An antibody Fv against the sulfur carrier protein ThiS

The starting design is an antibody Fv whose loops sit against the C-terminal strand and tail of ThiS, a bacterial sulfur carrier protein.

Target sequence: MQITINGKARAVRPGLTVTELVEELELRPQEVAVELNQSLVNRAKRDATVLAEGDSLELVTLVGGG

Starting design: VH: QVQLQESGPGLVKPSETLSLTCTVSGGSYNLRIQSWGWIRQPPGKGLEWIGSIYSGRFTFYNPSLKSRVTISVDTSKNQFSLKMNSMTAADTAVYYCARGIEPPKIDGILHFPEDFDYWGQGTLVTVSS VL: QSALTQPPSVSGAPGQRVAISCTGSSANIGAGRYVHWYQQLPRTAPKLLIYGNSNRPSGVPDRFSGSQSGTSASLVITGLQPEDEADYFCQSLDTSDLSAVFGTGTKVTVL

The two are predicted to dock like this:
């Protein structure tokens, strides 16, 4: 299915959660802030938040450094 | 060059709410991409981070202040603001607004280094009856 | 949240080298988080001096240098000048709560 991450299209498997997306992007979950369809998804809700076709995400990390 | 200017009351009574505004002008800036923060300094003492807003949408606050602090952005006025409830004498300080450098983008993701590359001149806020 | 620890003061004669330590923990500098440094001249706002451990913004002389190792960072000033007399603060990010954490500050005195 197709989603948008920071304005860029990305194909992902159906049923993917926000937690799994953060893992696939190789980001540290404690350093990431996530907004799904203009609503914040705090860390506690990521496991239960399943992505859908056409979802729009904004992601940032707050600590840089590789 | 970008300029930041704090404005708001210099005197606040105990228990009242402080409201400060930082107006951004000049240079190159984007309130929806960069980070914008508030830092305070009690007279003769060190710097204390209050909070920051990232990409105009993600806010993070000093845990010791979080329950009484709100930071917001008004892109139409090129401003960001601080509200701090329940002021006490311990909150007497110079309040600075500041900007972070443009965050690098890696694989489409902004990585904020948490620096403050431009500061306002500061405004003294005294909490007194 | 804990401040990063700096010596309260250091001093040197013109032309000498001084170093300012900044000691953090495994929750900030030791977790690989950037260290930034600020110079605060008397009665002025802080100015970014070093960012991302060792990078100098445009206009900062190369006699200022920063480094990081383990849970600590260091700011070195070589060729000390009278105008370097100021307060210096380090700053990092605490990963436990995603807060910016400043150091305790160091007054540099030029003798």
């Amino acid at each position: 299915m197709q989603i948008t991450i920071n304005g860029k299209a990305r194909a992902v498997r159906p049923g993917l959660t926000v937690t799994e997306l953060v893992e696939e992007l190789e980001l540290r979950p404690q350093e990431v802030a996530v907004e799904l369809n203009q609503s914040l998804v705090n860390r506690a809700k990521r496991d239960a938040t399943v992505l859908a076709e056409g979802d729009s995400l904004e992601l940032v990390t707050l600590v840089g450094g590789g | 060059q970008v300029q930041l200017q704090e404005s708001g009351p210099g005197l606040v009574k105990p228990s009242e709410t402080l409201s400060l505004t930082c107006t951004v002008s000049g240079g190159s800036y984007n309130l929806r991409i960069q980070s914008w923060g508030w830092i305070r300094q009690p007279p003769g003492k060190g710097l204390e981070w209050i909070g920051s807003i990232y990409s105009g949408r993600f806010t993070f606050y000093n845990p010791s202040l979080k329950s009484r602090v709100t930071i917001s952005v008004d892109t139409s006025k090129n401003q960001f603001s601080l509200k701090m409830n329940s002021m006490t004498a311990a909150d007497t300080a110079v309040y600075y607004c500041a900007r972070g450098i443009e965050p690098p983008k890696i694989d489409g993701i902004l990585h904020f280094p948490e620096d403050f590359d431009y500061w306002g001149q500061g405004t003294l806020v005294t909490v007194s009856s | 949240q804990s401040a990063l620890t700096q010596p309260p003061s250091v001093s040197g004669a013109p032309g000498q080298r001084v170093a300012i330590s900044c000691t953090g923990s495994s929750a900030n500098i030791g977790a690989g988080r950037y260290v930034h440094w600020y110079q605060q001249l008397p009665r002025t706002a802080p100015k970014l001096l070093i960012y991302g451990n060792s990078n100098r913004p445009s206009g900062v002389p190369d006699r200022f240098s920063g480094s990081q190792s383990g849970t600590s960072a260091s700011l070195v000033i070589t060729g000390l000048q009278p105008e370097d007399e100021a307060d210096y603060f380090c700053q990092s990010l605490d990963t436990s709560d995603l807060s910016a954490v400043f150091g305790t500050g160091t007054k540099v005195t030029v003798l």

Residues are numbered sequentially along each chain. Every structure and every effect on binding described here is computed, not measured.

In CDR-H3, VH Leu110 and Phe112 pair their backbones with target Thr61 and Val63. From CDR-H2, VH Phe58 covers a largely hydrophobic patch around target Ala33 and Val60, while VH Arg57 forms a salt bridge with target Glu35. VH Tyr54, Phe60 and Glu114 and VL Leu93 surround target Leu62. In CDR-L1, VL Arg33 pairs with target Glu31, and VL Tyr34 lies along the glycine tail.

Round 1 combines VH S55G and R57Y with VL L93Q, and the predicted effect is strongly negative. The variant cannot be placed reliably on the target. Tyrosine cannot replace the salt bridge to target Glu35, and glutamine puts a polar group beside target Leu62, so either could contribute.

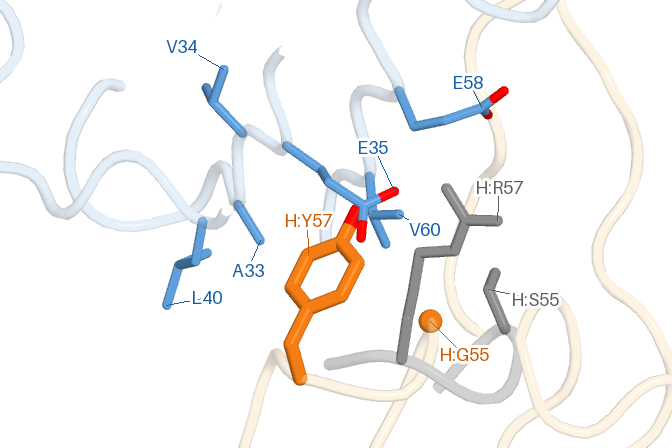
VH R57Y and S55G near target Glu35, Glu58 and Val60, with old side chains gray, new ones orange and target residues blue. Throughout, dashed lines are the polar contacts of just the one model drawn; only those that persist from model to model count as bonds in the text.

In round 2, VH I101F and L110F with VL R33E and S99A are predicted to bind far worse, with no dependable pose. The likeliest cause is R33E, which turns the partner of target Glu31 into a like charge.

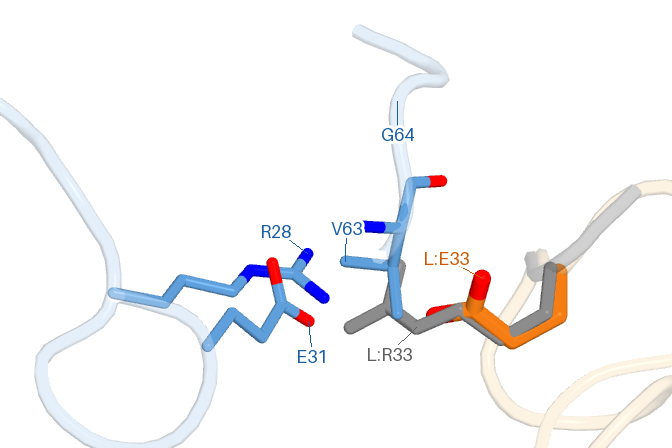
VL R33E near target Arg28 and Glu31, with the variant laid onto the earlier design's pose.

Round 3 makes VH F58L with VL A31G and L93G, and the modelled interface deteriorates sharply. Its geometry is uncertain. Leucine offers less surface than VH Phe58 spreads over the target patch, and glycine removes the VL side chain that rests on target Leu62.

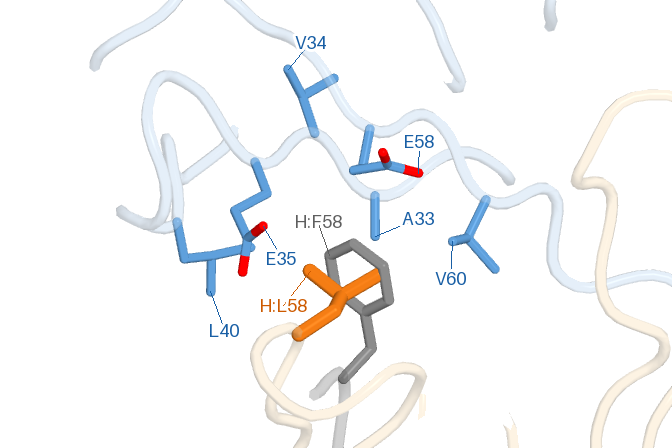
VH F58L beside target Ala33, Val34, Leu40 and Val60.

Round 4 tries VL G32D and S96I, and predicted binding is essentially unchanged. The aspartate only grazes target Gly65 and Gly66, and position 96 stays clear of the target. The starting design remains the best design so far.

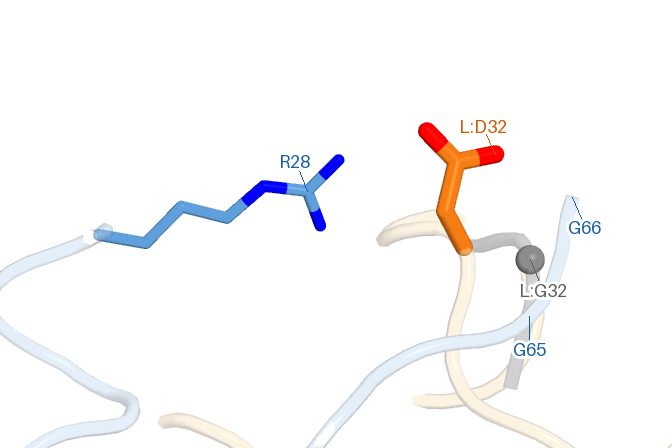
VL G32D near target Arg28, Gly65 and Gly66.

Round 5 repeats VL G32D and S96I alongside VH G108N and VL Y34H, and the modelled interface improves. VH Asn108 keeps the backbone hydrogen bond to target Asn6, adds one to the backbone of Ile5 and leans on Lys8. VL His34 trades the tyrosine's bond to target Gly65 for a backbone pairing with Gly64. Given round 4, the gain probably comes from one or both of the added substitutions. All four carry forward.

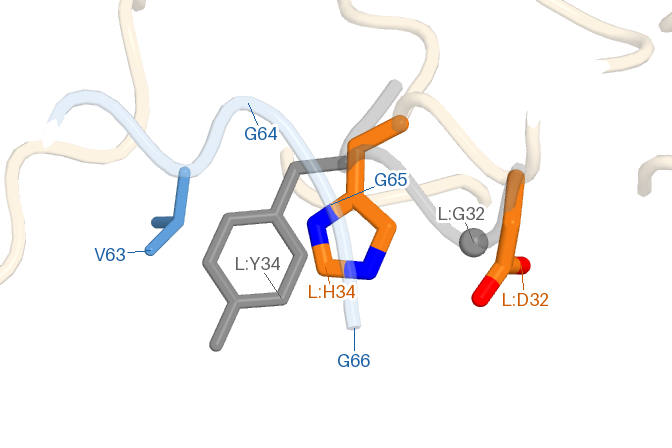
VL Y34H and G32D along target Val63 to Gly66.

With VH T59I and E114I in round 6, the predicted effect is positive, and both are kept. Position 59 makes no lasting contact. VH Ile114 gives up the glutamate's contact with target Gly64 but stays against Leu62, where a nonpolar side chain plausibly suits better than a charge.

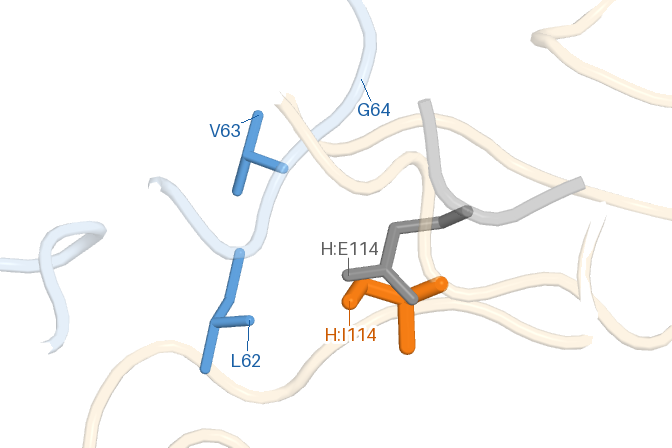
VH E114I beside target Leu62, Val63 and Gly64.

Round 7 introduces VH Y54P and F60I, and the variant is predicted to bind much worse. No reliable pose emerges. Both aromatic rings that flank target Leu62 are gone, and proline may also distort CDR-H2.

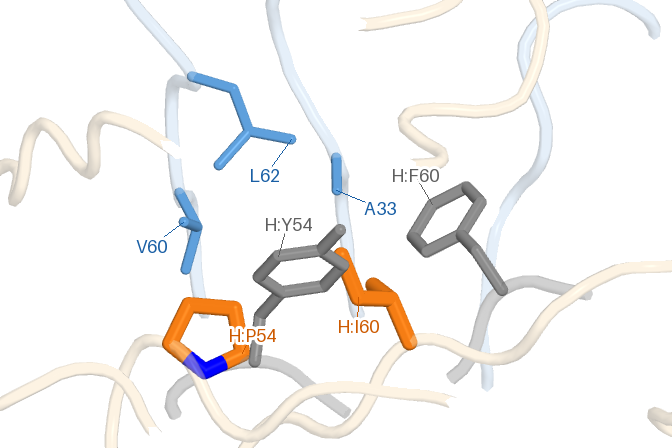
VH F60I and Y54P near target Ala33, Val60 and Leu62.

Round 8 changes CDR-H3 with VH I101R, P104I and P113N, and the design is predicted to bind better, becoming the best design so far. Only Asn113 reaches the target, brushing Val63. Elsewhere VH His111 gains packing on target Val63 and VL Leu93 on Leu62, while VH Ile114 leaves Leu62. Replacing the prolines may let the loop settle differently, but the contacts give no clear explanation.

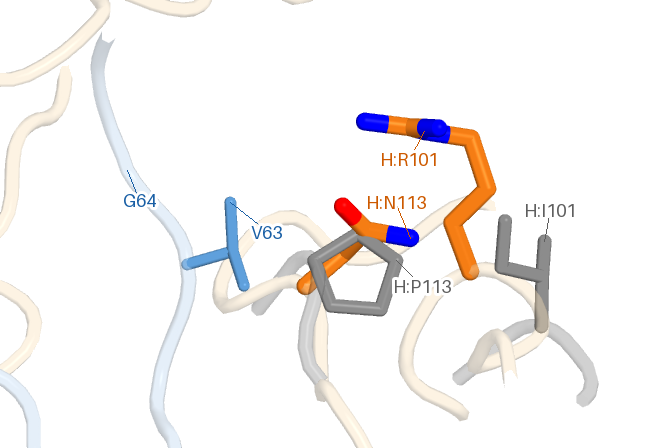
VH P113N and I101R, with target Val63 and Gly64.

For round 9, VH I33T and S35P with VL T95D, the predicted effect is heavily negative. VL Asp95 exchanges packing on target Gln30 for a salt bridge with Arg28, close to the like charge of Glu31. Neither VH position touches the target, yet VH Tyr54 slips from target Leu62 to Val60, suggesting an indirect disturbance.

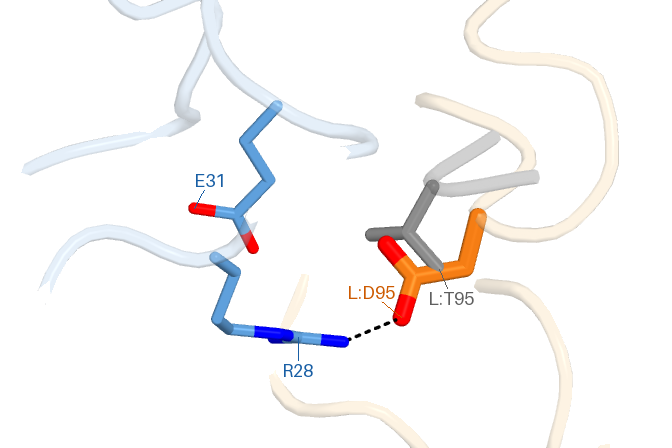
VL T95D near target Arg28 and Glu31, with the old binder laid onto the new pose.

Round 10 brings VH F60Y and I109M with VL D32H and L98R, and the modelled interface deteriorates badly. VH Tyr60 loses target Ala33, and VH Met109 shifts from target Val60 to Leu59. VL Arg98 bonds to the backbone of target Gln30 and Val32, but brings a positive charge near Arg46 and Leu62, which may outweigh those bonds.

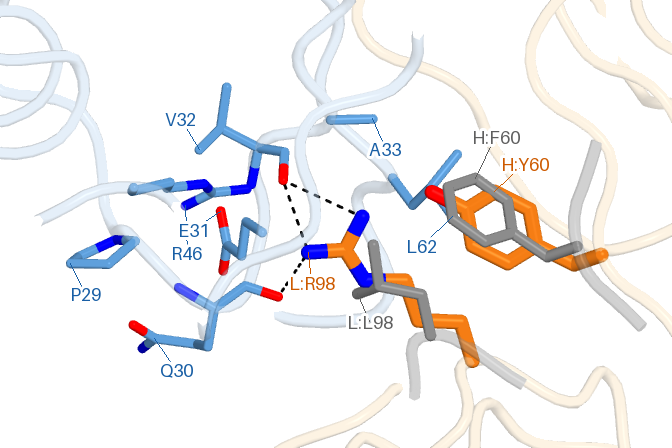
VL L98R and VH F60Y near target Gln30, Val32, Ala33, Arg46 and Leu62.

In round 11, VH Y54L with VL R33E, H34L and T95Q is predicted to bind far worse. VH Leu54 scarcely reaches target Leu62. VL loses the salt bridge to target Glu31, the backbone pairing with Gly64 and the packing on Gln30. With so much lost together, no single substitution can be blamed.

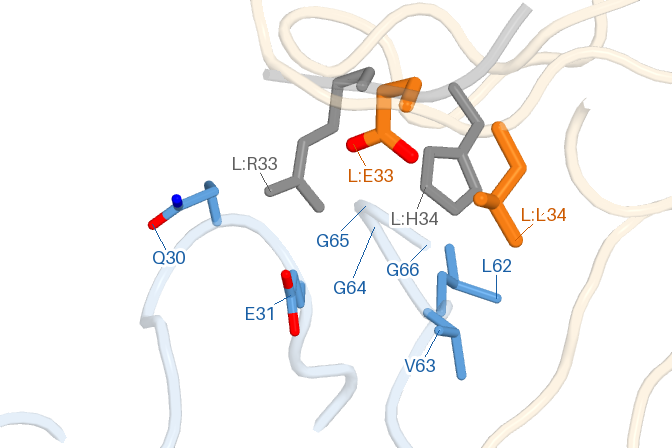
VL R33E and H34L near target Glu31 and the tail from Val63 to Gly66.

Round 12 combines VH P103A and F116M with VL T95D, and the predicted effect is neutral, so none is kept. The VH positions lie away from the target, and VL Asp95 only skims target Arg28 and Gln30. T95D alone therefore seems unlikely to explain round 9.

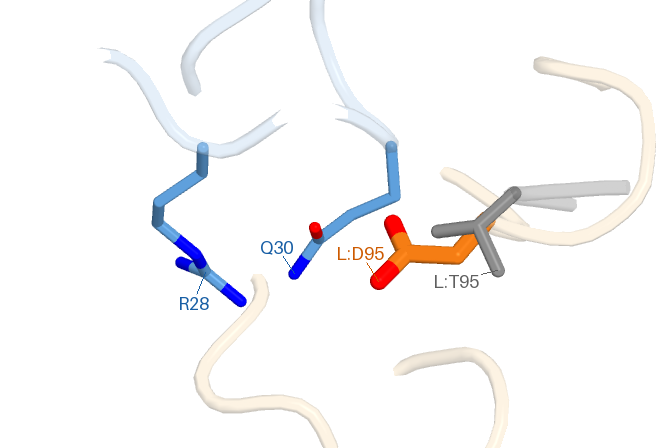
VL T95D near target Arg28 and Gln30.

Round 13 makes VH F58W, N108S and L110N with VL R33Y, and the modelled interface deteriorates. VH Trp58 covers much of the same patch but misses target Leu40. VH Ser108 and Asn110 retain the bonds made by their own backbones. VL Tyr33 offers target Glu31 a hydrogen bond in place of the salt bridge, and VL His34 lets go of Gly64. These losses may add up.

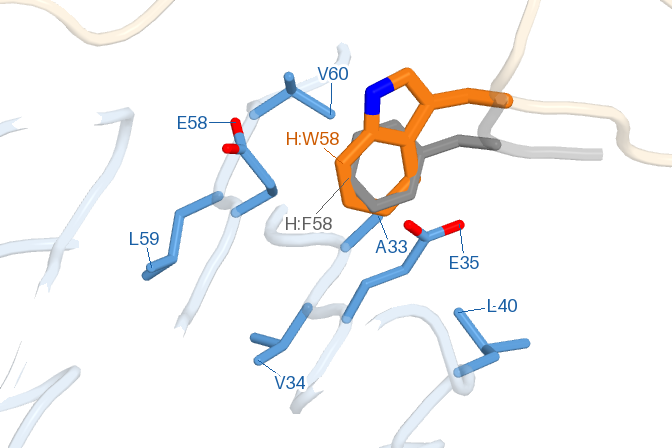
VH F58W beside target Ala33, Val34, Leu40 and Val60.

With VH Y54F, F112E and N113F in round 14, predicted binding falls steeply and the pose becomes uncertain. F112E is the natural suspect, since it puts a charge where a ring packs on target Val60, in the segment that pairs with the target strand.

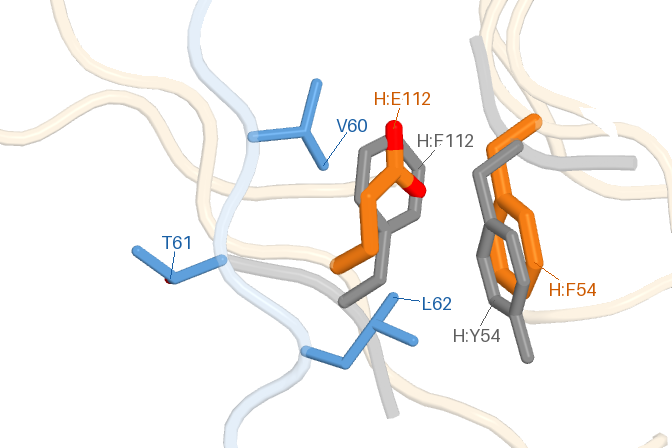
VH F112E and Y54F near target Val60, Thr61 and Leu62.

Round 15 pairs VH I33T with D115N, and the predicted effect is strongly negative. Neither position contacts the target, yet VH His111 loses its hydrogen bond to target Thr61 and VH Phe58 loses Val34. I33T also appears in round 9, so VH Ile33 may support the binding loops, though it is never changed alone.

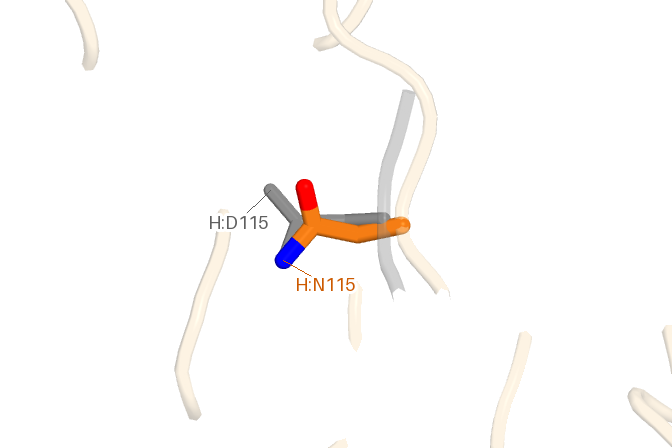
VH D115N, with the old binder laid onto the new pose and no target residue close enough to be drawn.

Round 16 tests VH K105E with VL T95D, and the modelled interface holds about level. VH position 105 stays off the target, and VL Asp95 merely brushes target Gln30. Neither substitution is kept.

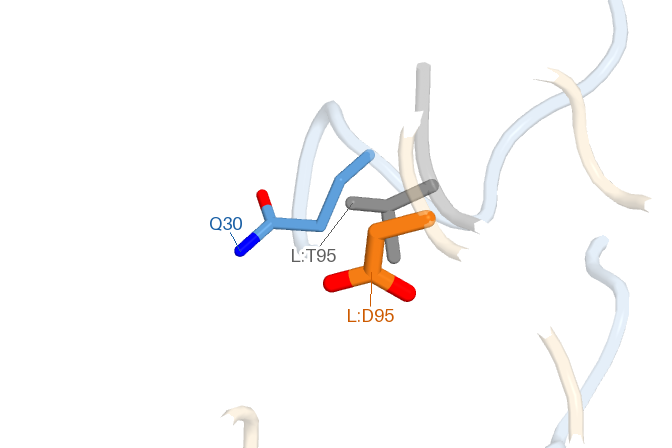
VL T95D beside target Gln30.

In round 17, VH R57Y, F58Y, N108D and F112I are predicted to bind much worse, with no trustworthy pose. The charge that pairs with target Glu35 is removed, as in round 1, and both phenylalanines on target Val60 change. Their separate effects are unknown.

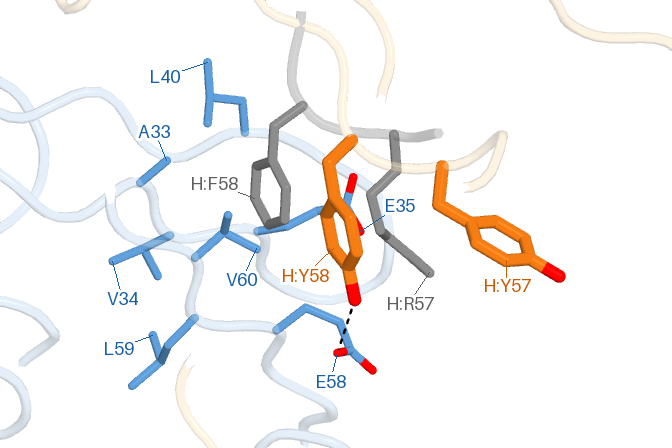
VH F58Y and R57Y near target Ala33, Glu35, Glu58 and Val60.

The best design overall comes from round 8. It carries VH T59I, I101R, P104I, G108N, P113N and E114I with VL G32D, Y34H and S96I. It is predicted to bind far better than the start, with moderate confidence in the modelled interface.

Final design: VH: QVQLQESGPGLVKPSETLSLTCTVSGGSYNLRIQSWGWIRQPPGKGLEWIGSIYSGRFIFYNPSLKSRVTISVDTSKNQFSLKMNSMTAADTAVYYCARGREPIKIDNILHFNIDFDYWGQGTLVTVSS VL: QSALTQPPSVSGAPGQRVAISCTGSSANIGADRHVHWYQQLPRTAPKLLIYGNSNRPSGVPDRFSGSQSGTSASLVITGLQPEDEADYFCQSLDTIDLSAVFGTGTKVTVL

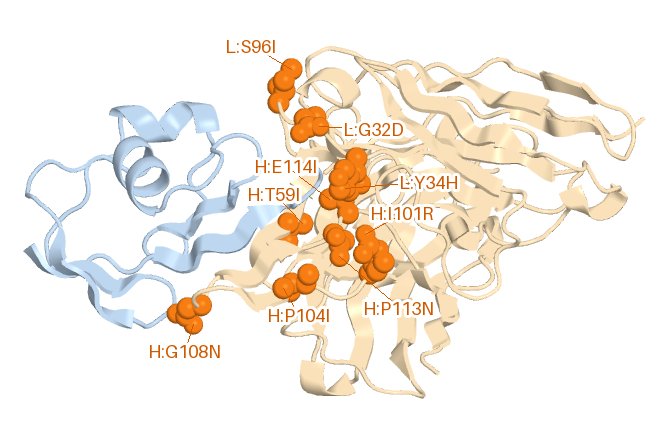
The final complex, with the target pale blue, the binder pale orange and side chains that differ from the start as orange spheres.

The predictions favor a binder that pairs its backbone with the target's C-terminal strand, through VH Leu110 and Phe112, and covers the hydrophobic surface beside it. That means phenylalanines at VH 58 and 112 on target Val60, with aromatic rings at VH 54 and 60 and leucines at VL 93 and 98 around target Leu62. At the edges, they favor arginines at VH 57 and VL 33 opposite target Glu35 and Glu31. Asparagine at VH 108 near target Asn6 and histidine at VL 34 along the glycine tail are favored as a pair.

Because substitutions come in groups, the warnings are inferences. The predictions argue against shrinking the hydrophobic side chains on target Val60 and Leu62, adding charges among them, or removing either salt bridge. They also counsel care with positions such as VH Ile33, which never touch the target but may hold the loops in place.